Engineer: What is the target, and what are we starting from? I have these two sequences.
Target: MKKLTFHSWETCKSQERFILLLCHLGGLRVARARVLIQHVLAQQPQTLELPDKVAAELRAQAEAIGIACAYE
Starting binder, 76 residues: QSSILELLDELIEEVSRARTLEELERVFEEAFFVYDFIRREMRSGGGDEDDVERFARMLSEVLERFDEAEDRLLAQ

A model of the two together, with the target as the first chain:
């Protein structure tokens, strides 16, 4: 298990693409994904605990769309 | 692009019609394939960002309906 923290909304232009990543890879329901996104937009870091492979995939794709994130 | 809209419309119908968790699981898998297809098409540089956002919004609607259907079926 890895703790993946999303820090800020750097250059991302699509909340919906991040929602899809959180749901498809992160296993979140859409409502929880929307809450998480609002915190990240407000520069309040949000952490998910995920299997190592899933965390790596989610981190790579989130960074590709402009979300700043790192392992805790 | 028009075939993507057809796939998205079908997903909305399929989630509405699902009567078992197994049927919902298939809807979720199909939604993932559609997302992955859109992502790959956009990576090739052929897509309009407004279209990508529209498709992502439609997919998130499918997932919201999936969550509602899952709740309904689990309550049985």
């Amino acid at each position: 298990m890895k703790k993946l923290t999303f820090h800020s909304w750097e250059t991302c232009k699509s909340q919906e693409r991040f929602i899809l990543l959180l749901c498809h890879l992160g296993g979140l329901r859409v409502a929880r994904a929307r809450v998480l996104i609002q915190h990240v937009l407000a520069q309040q870091p949000q952490t998910l605990e995920l299997p190592d492979k899933v965390a790596a995939e989610l981190r790579a794709q989130a960074e590709a769309i402009g979300i700043a994130c790192a392992y805790e | 692009q028009s075939s993507i809209l057809e796939l998205l419309d079908e997903l909305i119908e399929e989630v509405s019609r699902a009567r078992t968790l197994e049927e919902l699981e298939r809807v979720f898998e199909e939604a993932f394939f559609v997302y992955d297809f859109i992502r790959r098409e956009m990576r090739s540089g052929g897509g309009d960002e407004d279209d990508v956002e529209r498709f992502a919004r439609m997919l998130s609607e499918v997932l919201e309906r999936f969550d509602e259907a899952e709740d309904r079926l689990l309550a049985q």

Analyst: The target is a ribosomal protein L7/L12 C-terminal domain-containing protein from Hymenobacter, possibly one domain of a longer chain. L7/L12 proteins form the ribosome's flexible stalk, which helps recruit translation factors. Every structure and every binding outcome discussed here is a computational prediction, not a laboratory measurement, so whether any design really binds is unknown.

Engineer: Where does the binder sit?

Analyst: In the predicted complex, mostly against one target helix, whose Ile19, Leu20, Leu21, Cys23, His24 and Leu25 offer a largely greasy surface. Charge surrounds it: the target's Glu16 and Arg17 at one end, Arg29 and Arg34 beyond the other. Ser14, Val30, Glu57, Gln61 and Ile65 complete the site. The binder uses two helices. From helix 2, Phe28, Phe32 and Tyr35 lie on the greasy surface; helix 3 adds Leu59 and Leu63, plus acidic residues near Arg29 and Arg34.

Engineer: The first design is Ser60→Gly plus Glu64→Ile, both on helix 3. What do the old residues touch?

Analyst: Ser60 hydrogen-bonds to the target's Glu16, while Glu64 packs against Val30 and forms a salt bridge with Arg34. The double swap is far inferior by the score, and the starting design stays as the current lead. The model finds no reliable placement for it, so there are no new contacts to read. Ile cannot replace a charge facing Arg34, which may contribute, but the two swaps are not separated.

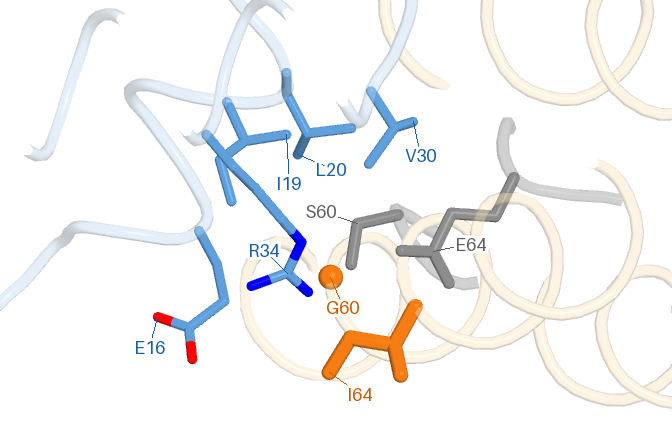
Ser60→Gly plus Glu64→Ile near target residues Glu16, Ile19, Leu20, Val30 and Arg34, with the old side chains gray, the new ones orange and the target's residues blue. Dashes in these pictures mark polar contacts in a single prediction; only those that persist from model to model count as bonds in the text.

Engineer: Next is Asp67→Glu, further along helix 3. Asp67's backbone hydrogen-bonds to the target's Arg29, and its side chain to the backbone of Val30.

Analyst: By the score this design is far inferior, so the current lead is unchanged. Again no dependable pose emerges. Glu keeps the negative charge but is longer, so the extra length may be what this spot resists.

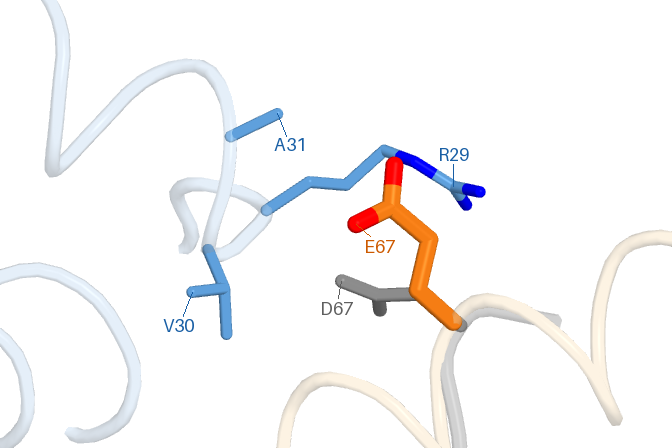
Asp67→Glu, laid onto the earlier design's pose, near target residues Arg29, Val30 and Ala31.

Engineer: Back to position 60, with Ser60→Val alone. That gives up the hydrogen bond to the target's Glu16.

Analyst: It is far superior by the score and becomes the current lead. Val60 packs on the target's Glu16, Ile19 and Leu20. Elsewhere, Tyr35 loses its packing on Leu21 and Glu70 its salt bridge with Arg29. A small greasy side chain probably suits the Ile19 and Leu20 surface better than a polar one.

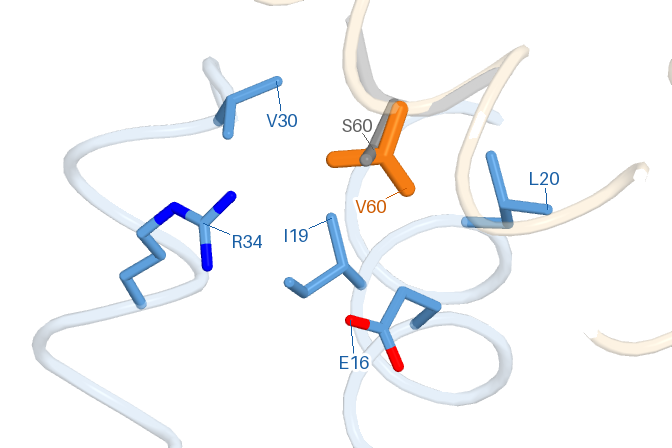
Ser60→Val near target residues Glu16, Ile19, Leu20, Val30 and Arg34.

Engineer: Then what about a larger side chain there, Val60→Tyr? Val60 now touches the target's Glu16, Ile19 and Leu20.

Analyst: The score puts it far inferior, and Val60 stays. No trustworthy pose comes back. Tyr is much bulkier than Val and carries a polar hydroxyl, so a likely reading is that it does not fit.

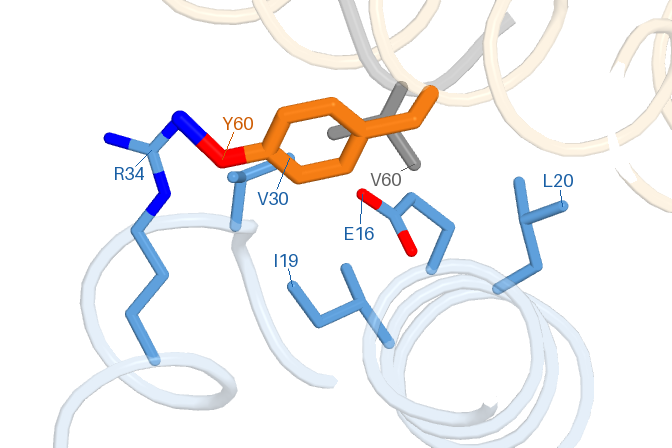
Val60→Tyr near target residues Glu16, Ile19, Leu20, Val30 and Arg34.

Engineer: The following design pairs Glu49→Trp with Asp71→Glu. Each old residue forms a salt bridge, Glu49 with the target's Arg17 and Asp71 with its Arg29.

Analyst: Together they are inferior by the score, and the current lead holds. Trp49 still packs on Arg17, but Glu71 has no lasting contact. Glu70 regains a salt bridge with Arg29, while the backbone hydrogen bond from Asp67 disappears. Trp's lack of a negative charge for Arg17 may matter, though the pair cannot be untangled.

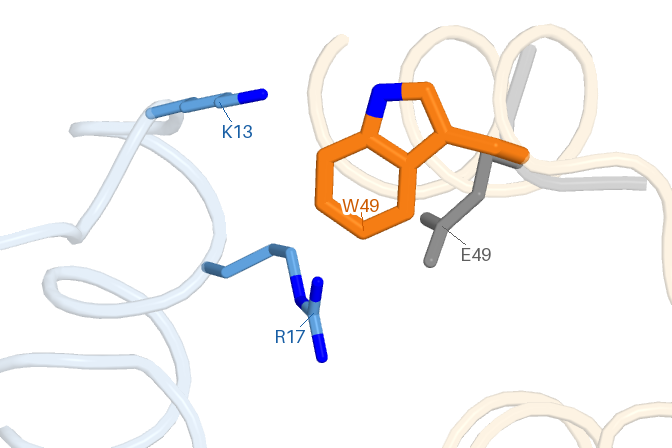
Glu49→Trp near target residues Lys13 and Arg17.

Engineer: Now Arg57→Tyr plus Leu63→Phe. Arg57 packs on the target's Glu16, and Leu63 on His24.

Analyst: This one also scores as inferior and is not carried forward. Tyr57 still packs on Glu16, and Phe63 reaches Leu20 and Cys23. Val52 gains contact with Arg17 as Met42 loses it; at Arg29, Glu70 gains a salt bridge as Asp67 loses one. Tyr offers no positive charge to Glu16, a possible cost, but neither swap is isolated.

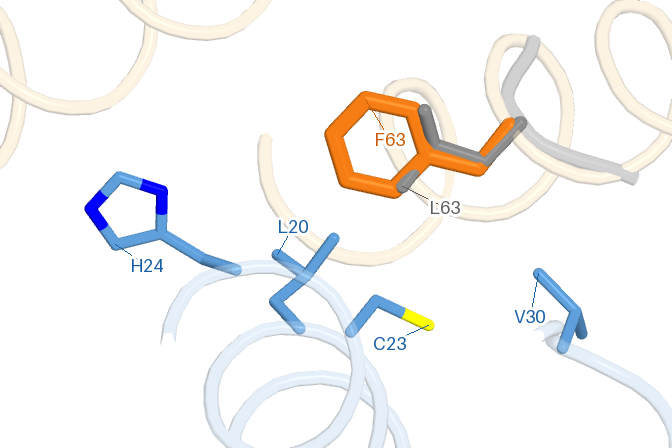
Leu63→Phe near target residues Leu20, Cys23, His24 and Val30.

Engineer: Consider Glu53→Met plus Val62→Ala. Glu53 packs on the target's Ser14; does Val62 touch anything?

Analyst: Nothing steady on the target. The design is far inferior by the score, so the current lead remains. Met53 keeps the packing on Ser14, and Ala62 is as detached as Val62 was. Glu49 loses its salt bridge with Arg17, while Glu70 gains one with Arg29. These contacts do not explain so large a drop.

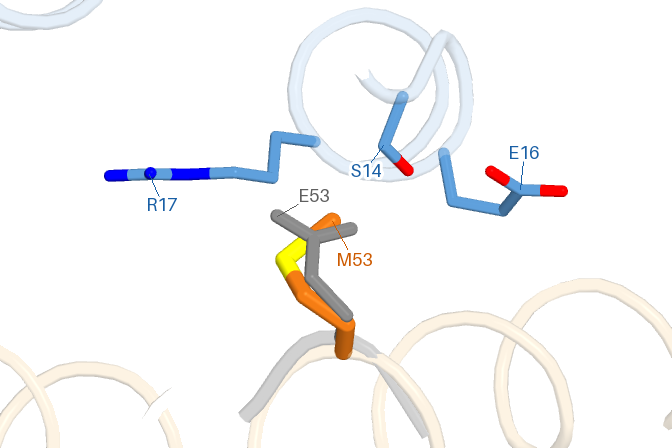
Glu53→Met near target residues Ser14, Glu16 and Arg17.

Engineer: On helix 2, Arg39→Thr. Arg39 packs on the target's Gln61.

Analyst: The score calls it level with the current lead, which is kept. Thr39 makes only marginal contact with Gln61. Thr is shorter and uncharged, so the Arg39 contact probably contributes little here.

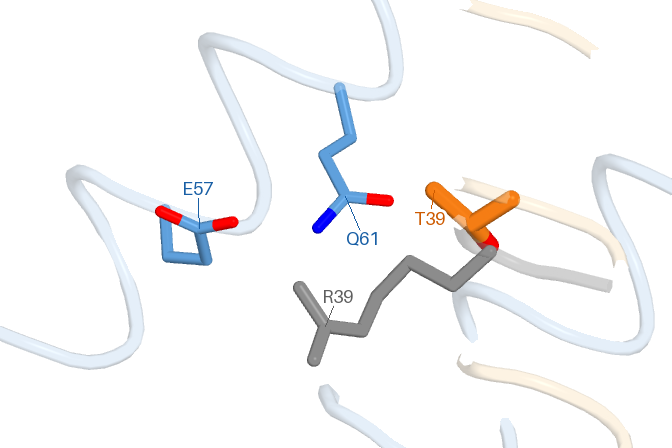
Arg39→Thr near target residues Glu57 and Gln61.

Engineer: What of Glu70→Lys plus Asp71→Leu, at the end of helix 3? In the current lead, Glu70 only grazes the target's Arg29, while Asp71 forms a salt bridge with it.

Analyst: Far inferior by the score, so neither swap is kept. Lys70 places a like charge near Arg29, and Leu71 has no stable contact. Phe32 gains Cys23, and Val52 replaces Met42 on Arg17, but Asp67 loses its backbone hydrogen bond to Arg29. Replacing negative charge with positive beside an Arg is the likely problem, with the two shares unknown.

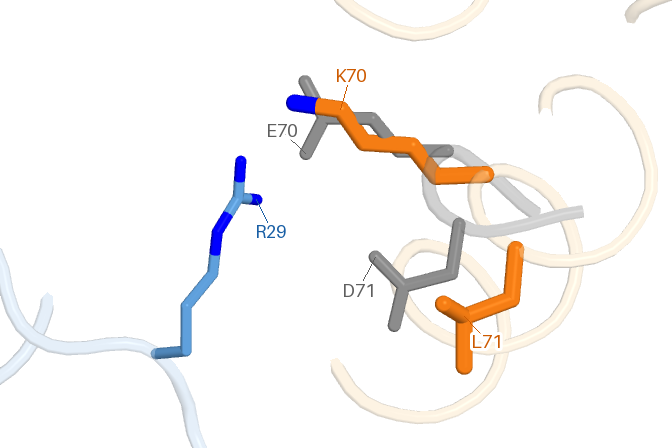
Glu70→Lys plus Asp71→Leu near target residue Arg29.

Engineer: Glu53→Met returns, this time with Arg57→Lys. The old residues pack on the target's Ser14 and Glu16 respectively.

Analyst: No real change by the score, and the current lead stays. Met53 packs on Ser14 and Lys57 on Glu16, as before. Phe28 gains His24 and Tyr35 gains Leu21, while Glu49 loses its salt bridge with Arg17. Lys preserves the positive charge near Glu16, which may help explain the tolerance.

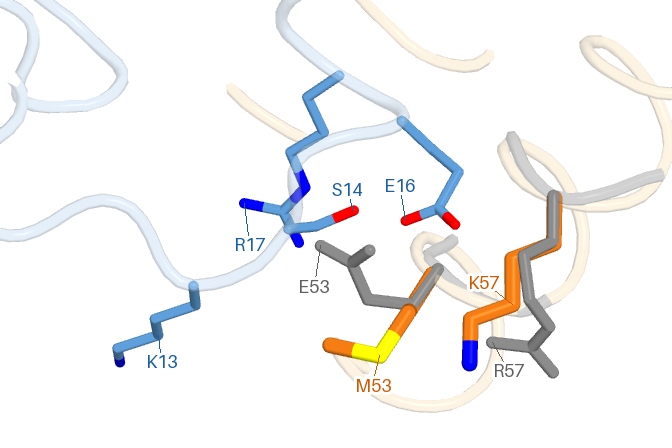
Glu53→Met plus Arg57→Lys near target residues Lys13, Ser14, Glu16 and Arg17.

Engineer: Another option at position 39 is Arg39→Asn, again replacing packing on the target's Gln61.

Analyst: It also comes out level by the score, and Arg39 is retained. Asn39 hydrogen-bonds to Gln61, as does Tyr35, which also gains packing on Leu21. Glu70 takes over from Asp67 in a salt bridge with Arg29. As with Thr, a shorter uncharged residue seems to be tolerated at this position.

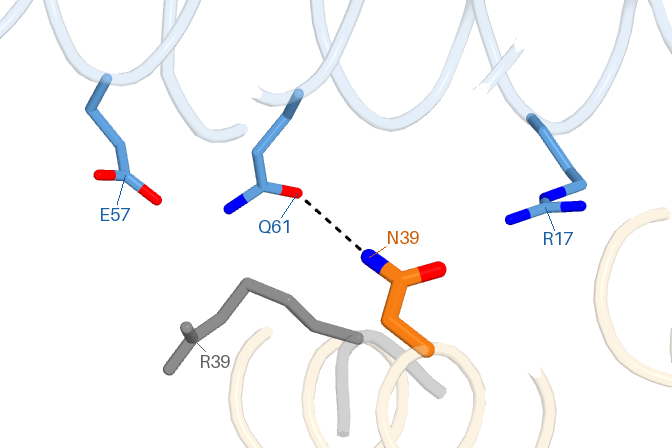
Arg39→Asn near target residues Arg17, Glu57 and Gln61.

Engineer: Val60→Lys would put a positive charge near the target's Glu16. Val60 also packs on Ile19 and Leu20.

Analyst: By the score it is far inferior, and Val60 remains. The model again settles on no credible pose. Any attraction to Glu16 apparently does not make up for placing a long, charged side chain by Ile19 and Leu20.

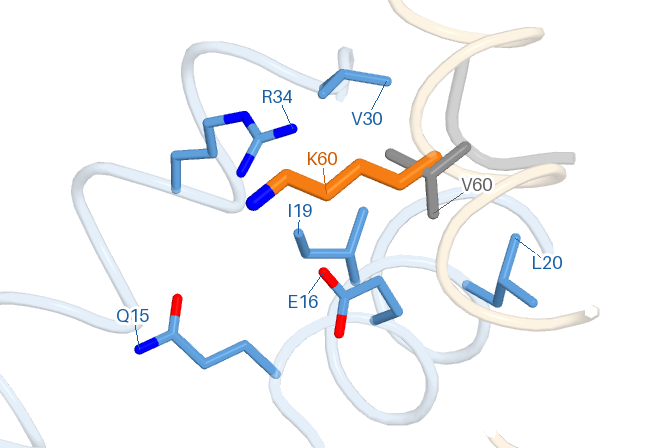
Val60→Lys, laid onto the earlier design's pose, near target residues Gln15, Glu16, Ile19, Leu20, Val30 and Arg34.

Engineer: On helix 2, Tyr35→Phe. Tyr35 packs on the target's Leu20 and His24.

Analyst: The swap is superior by the score and becomes the current lead, alongside Val60. Phe35 packs on Leu20, Leu21, His24 and Leu25. Phe28 gains His24, and Glu70 replaces Asp67 in a salt bridge with Arg29. Losing the hydroxyl leaves a purely greasy ring, which probably suits these leucines better.

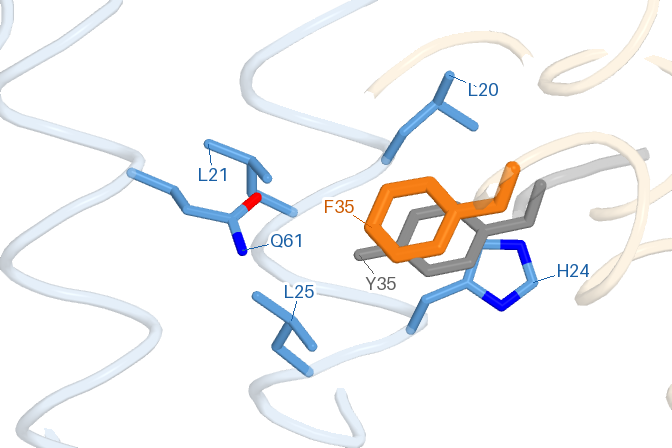
Tyr35→Phe near target residues Leu20, Leu21, His24, Leu25 and Gln61.

Engineer: Now Arg57→His plus Asp67→Gln. Arg57 packs on the target's Glu16; Asp67 has its backbone hydrogen bond to Arg29 and its side-chain one to the backbone of Val30.

Analyst: Inferior by the score, so the current lead is unchanged. His57 packs on and hydrogen-bonds to Glu16. Gln67 keeps the link to Val30's backbone but loses the backbone hydrogen bond to Arg29. Glu53 gains Ser14, and Leu63 loses Cys23. Gln has no negative charge to offer Arg29, a plausible cost that this pairing cannot prove.

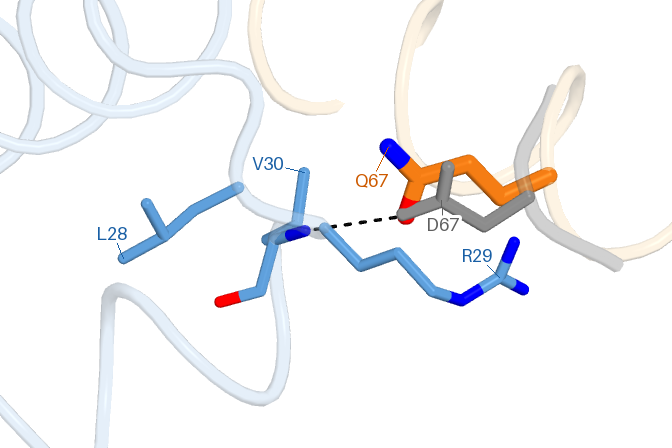
Asp67→Gln near target residues Leu28, Arg29 and Val30.

Engineer: Next, Met42→Leu on helix 2. Met42 packs on the target's Arg17.

Analyst: The score rates it inferior, and the current lead keeps Met42. Leu42 has no steady target contact, perhaps because it is shorter. Phe35 also loses Leu25, and Arg39 loses both its salt bridge with the target's Glu57 and its packing on Gln61. Asp67 gains a salt bridge with Arg29.

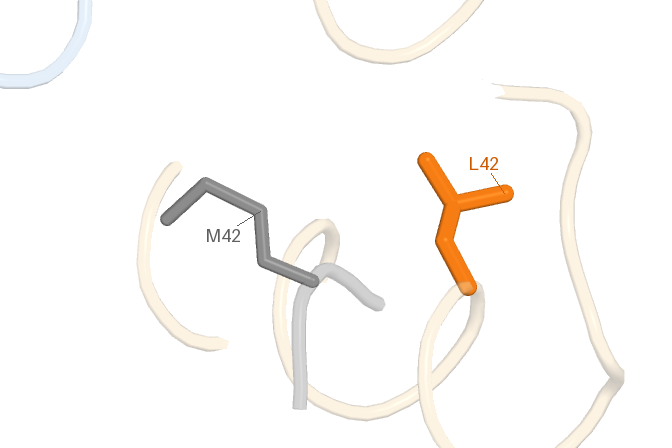
Met42→Leu, with the old binder laid onto the new pose and no target residue close enough to be drawn.

Engineer: Phe35→Ser plus Asp67→Glu revisits two positions. Phe35 covers the target's Leu20, Leu21, His24 and Leu25, and Asp67 holds Arg29 and Val30.

Analyst: Together they are inferior by the score and are dropped. Ser35 has only slight contact with Leu20 and His24; Phe28 loses His24 and Leu63 loses Cys23. Glu67 keeps both hydrogen bonds and also packs on Val30, so its contacts show no obvious harm. The small, polar Ser is the likelier cost, though the swaps are not separated.

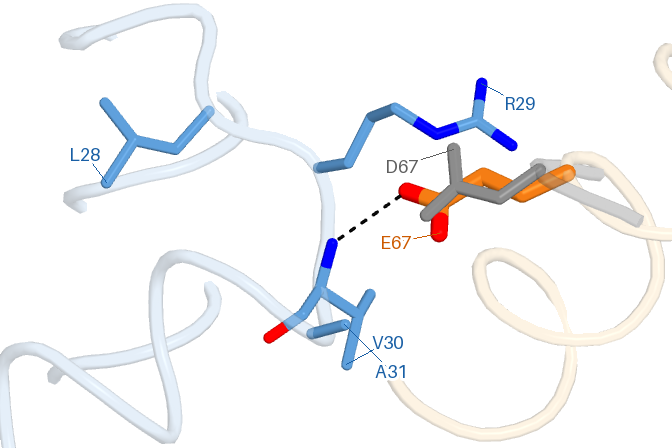
Asp67→Glu near target residues Leu28, Arg29, Val30 and Ala31.

Engineer: Then Met42→Glu plus Val52→Ile. Met42 packs on the target's Arg17, and Val52 just brushes it.

Analyst: The pair is superior by the score, and both swaps enter the current lead. Glu42 packs on Arg17 and adds a salt bridge, while Ile52 touches it as lightly as Val52 did. Opposite charges offer a natural explanation, but Ile52's share is untested.

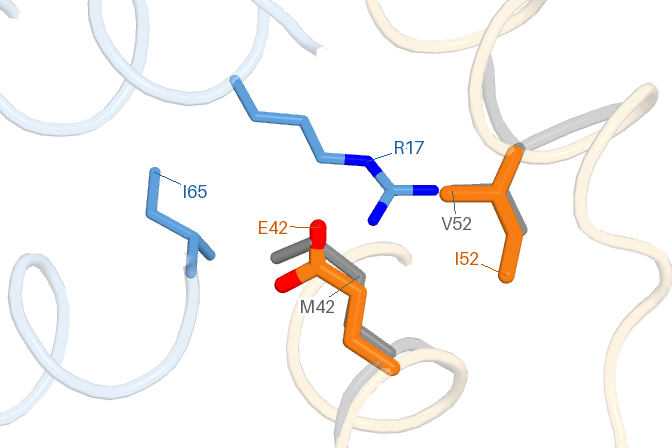
Met42→Glu plus Val52→Ile near target residues Arg17 and Ile65.

Engineer: Ala31→Gln extends a small side chain that has only faint contact with the target's His24.

Analyst: It is about even by the score, so Ala31 is kept. Gln31 packs on His24 and hydrogen-bonds to it, but Phe28 and Leu63 lose their packing there, and Phe35 loses Leu25. The new polar contact may simply be offset by lost greasy ones.

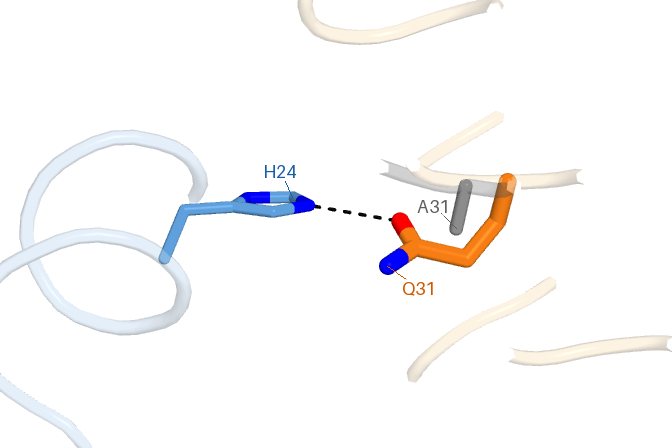
Ala31→Gln near target residue His24.

Engineer: And Ile38→Trp? Ile38 only skims the target's Leu20.

Analyst: That design is far inferior by the score, leaving the current lead in place. Trp38 packs on Arg17 and Leu20, and Ala56 gains Glu16. In exchange, Phe28 loses His24 and Phe35 loses Leu21 and Leu25. Trp's bulk may disturb the neighbouring aromatic packing.

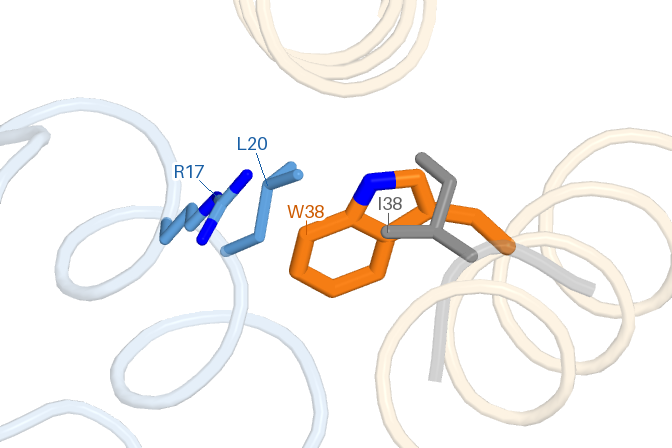
Ile38→Trp near target residues Arg17 and Leu20.

Engineer: Where does the series finish?

Analyst: The overall best carries Ser60→Val, Tyr35→Phe, Met42→Glu and Val52→Ile. It is far superior to the starting design by the score, and its interface is predicted with confidence.
Final binder: QSSILELLDELIEEVSRARTLEELERVFEEAFFVFDFIRREERSGGGDEDDIERFARMLVEVLERFDEAEDRLLAQ

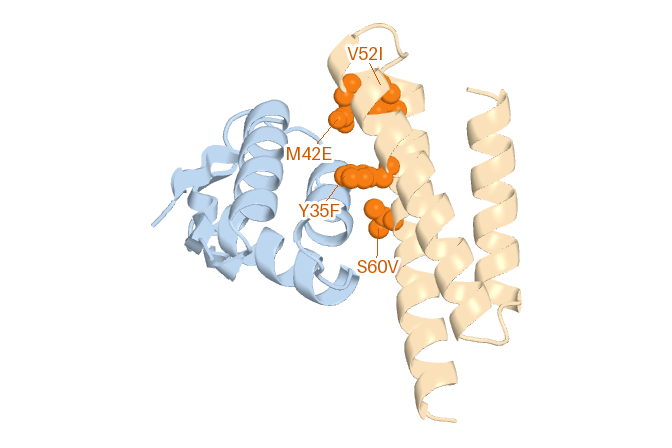
The whole final complex, with the target pale blue, the binder pale orange and the side chains that differ from the start as orange spheres.

Engineer: So what does this target want from a binder?

Analyst: The predictions favor a greasy centre with matched charges around it. At position 60, beside the target's Ile19 and Leu20, they favor Val: Ser scores far lower, and so do Tyr and Lys. At 35, Phe is preferred over Tyr, and Ser looks poor, though it was tried only with another swap. Phe28, Phe32, Leu59 and Leu63 complete that greasy contact.

Around the edge, charge should oppose charge. Glu42 suits the target's Arg17, with the caveat that it arrived together with Ile52. Near Arg29, the predictions favor keeping Asp67, Glu70 and Asp71; Glu at 67 is far inferior alone, even though its contacts look sound in a later pair. Glu64 faces Arg34, but was changed only alongside Ser60.

Positions 39 and 31 are more forgiving, as the polar replacements tried there leave the score level. What to avoid is bulk or charge at 60, Trp at 38, and, with less certainty, positive charge near Arg29. A new contact is not enough by itself: Trp38 and Gln31 both gain some, yet neither design is predicted to improve on the lead.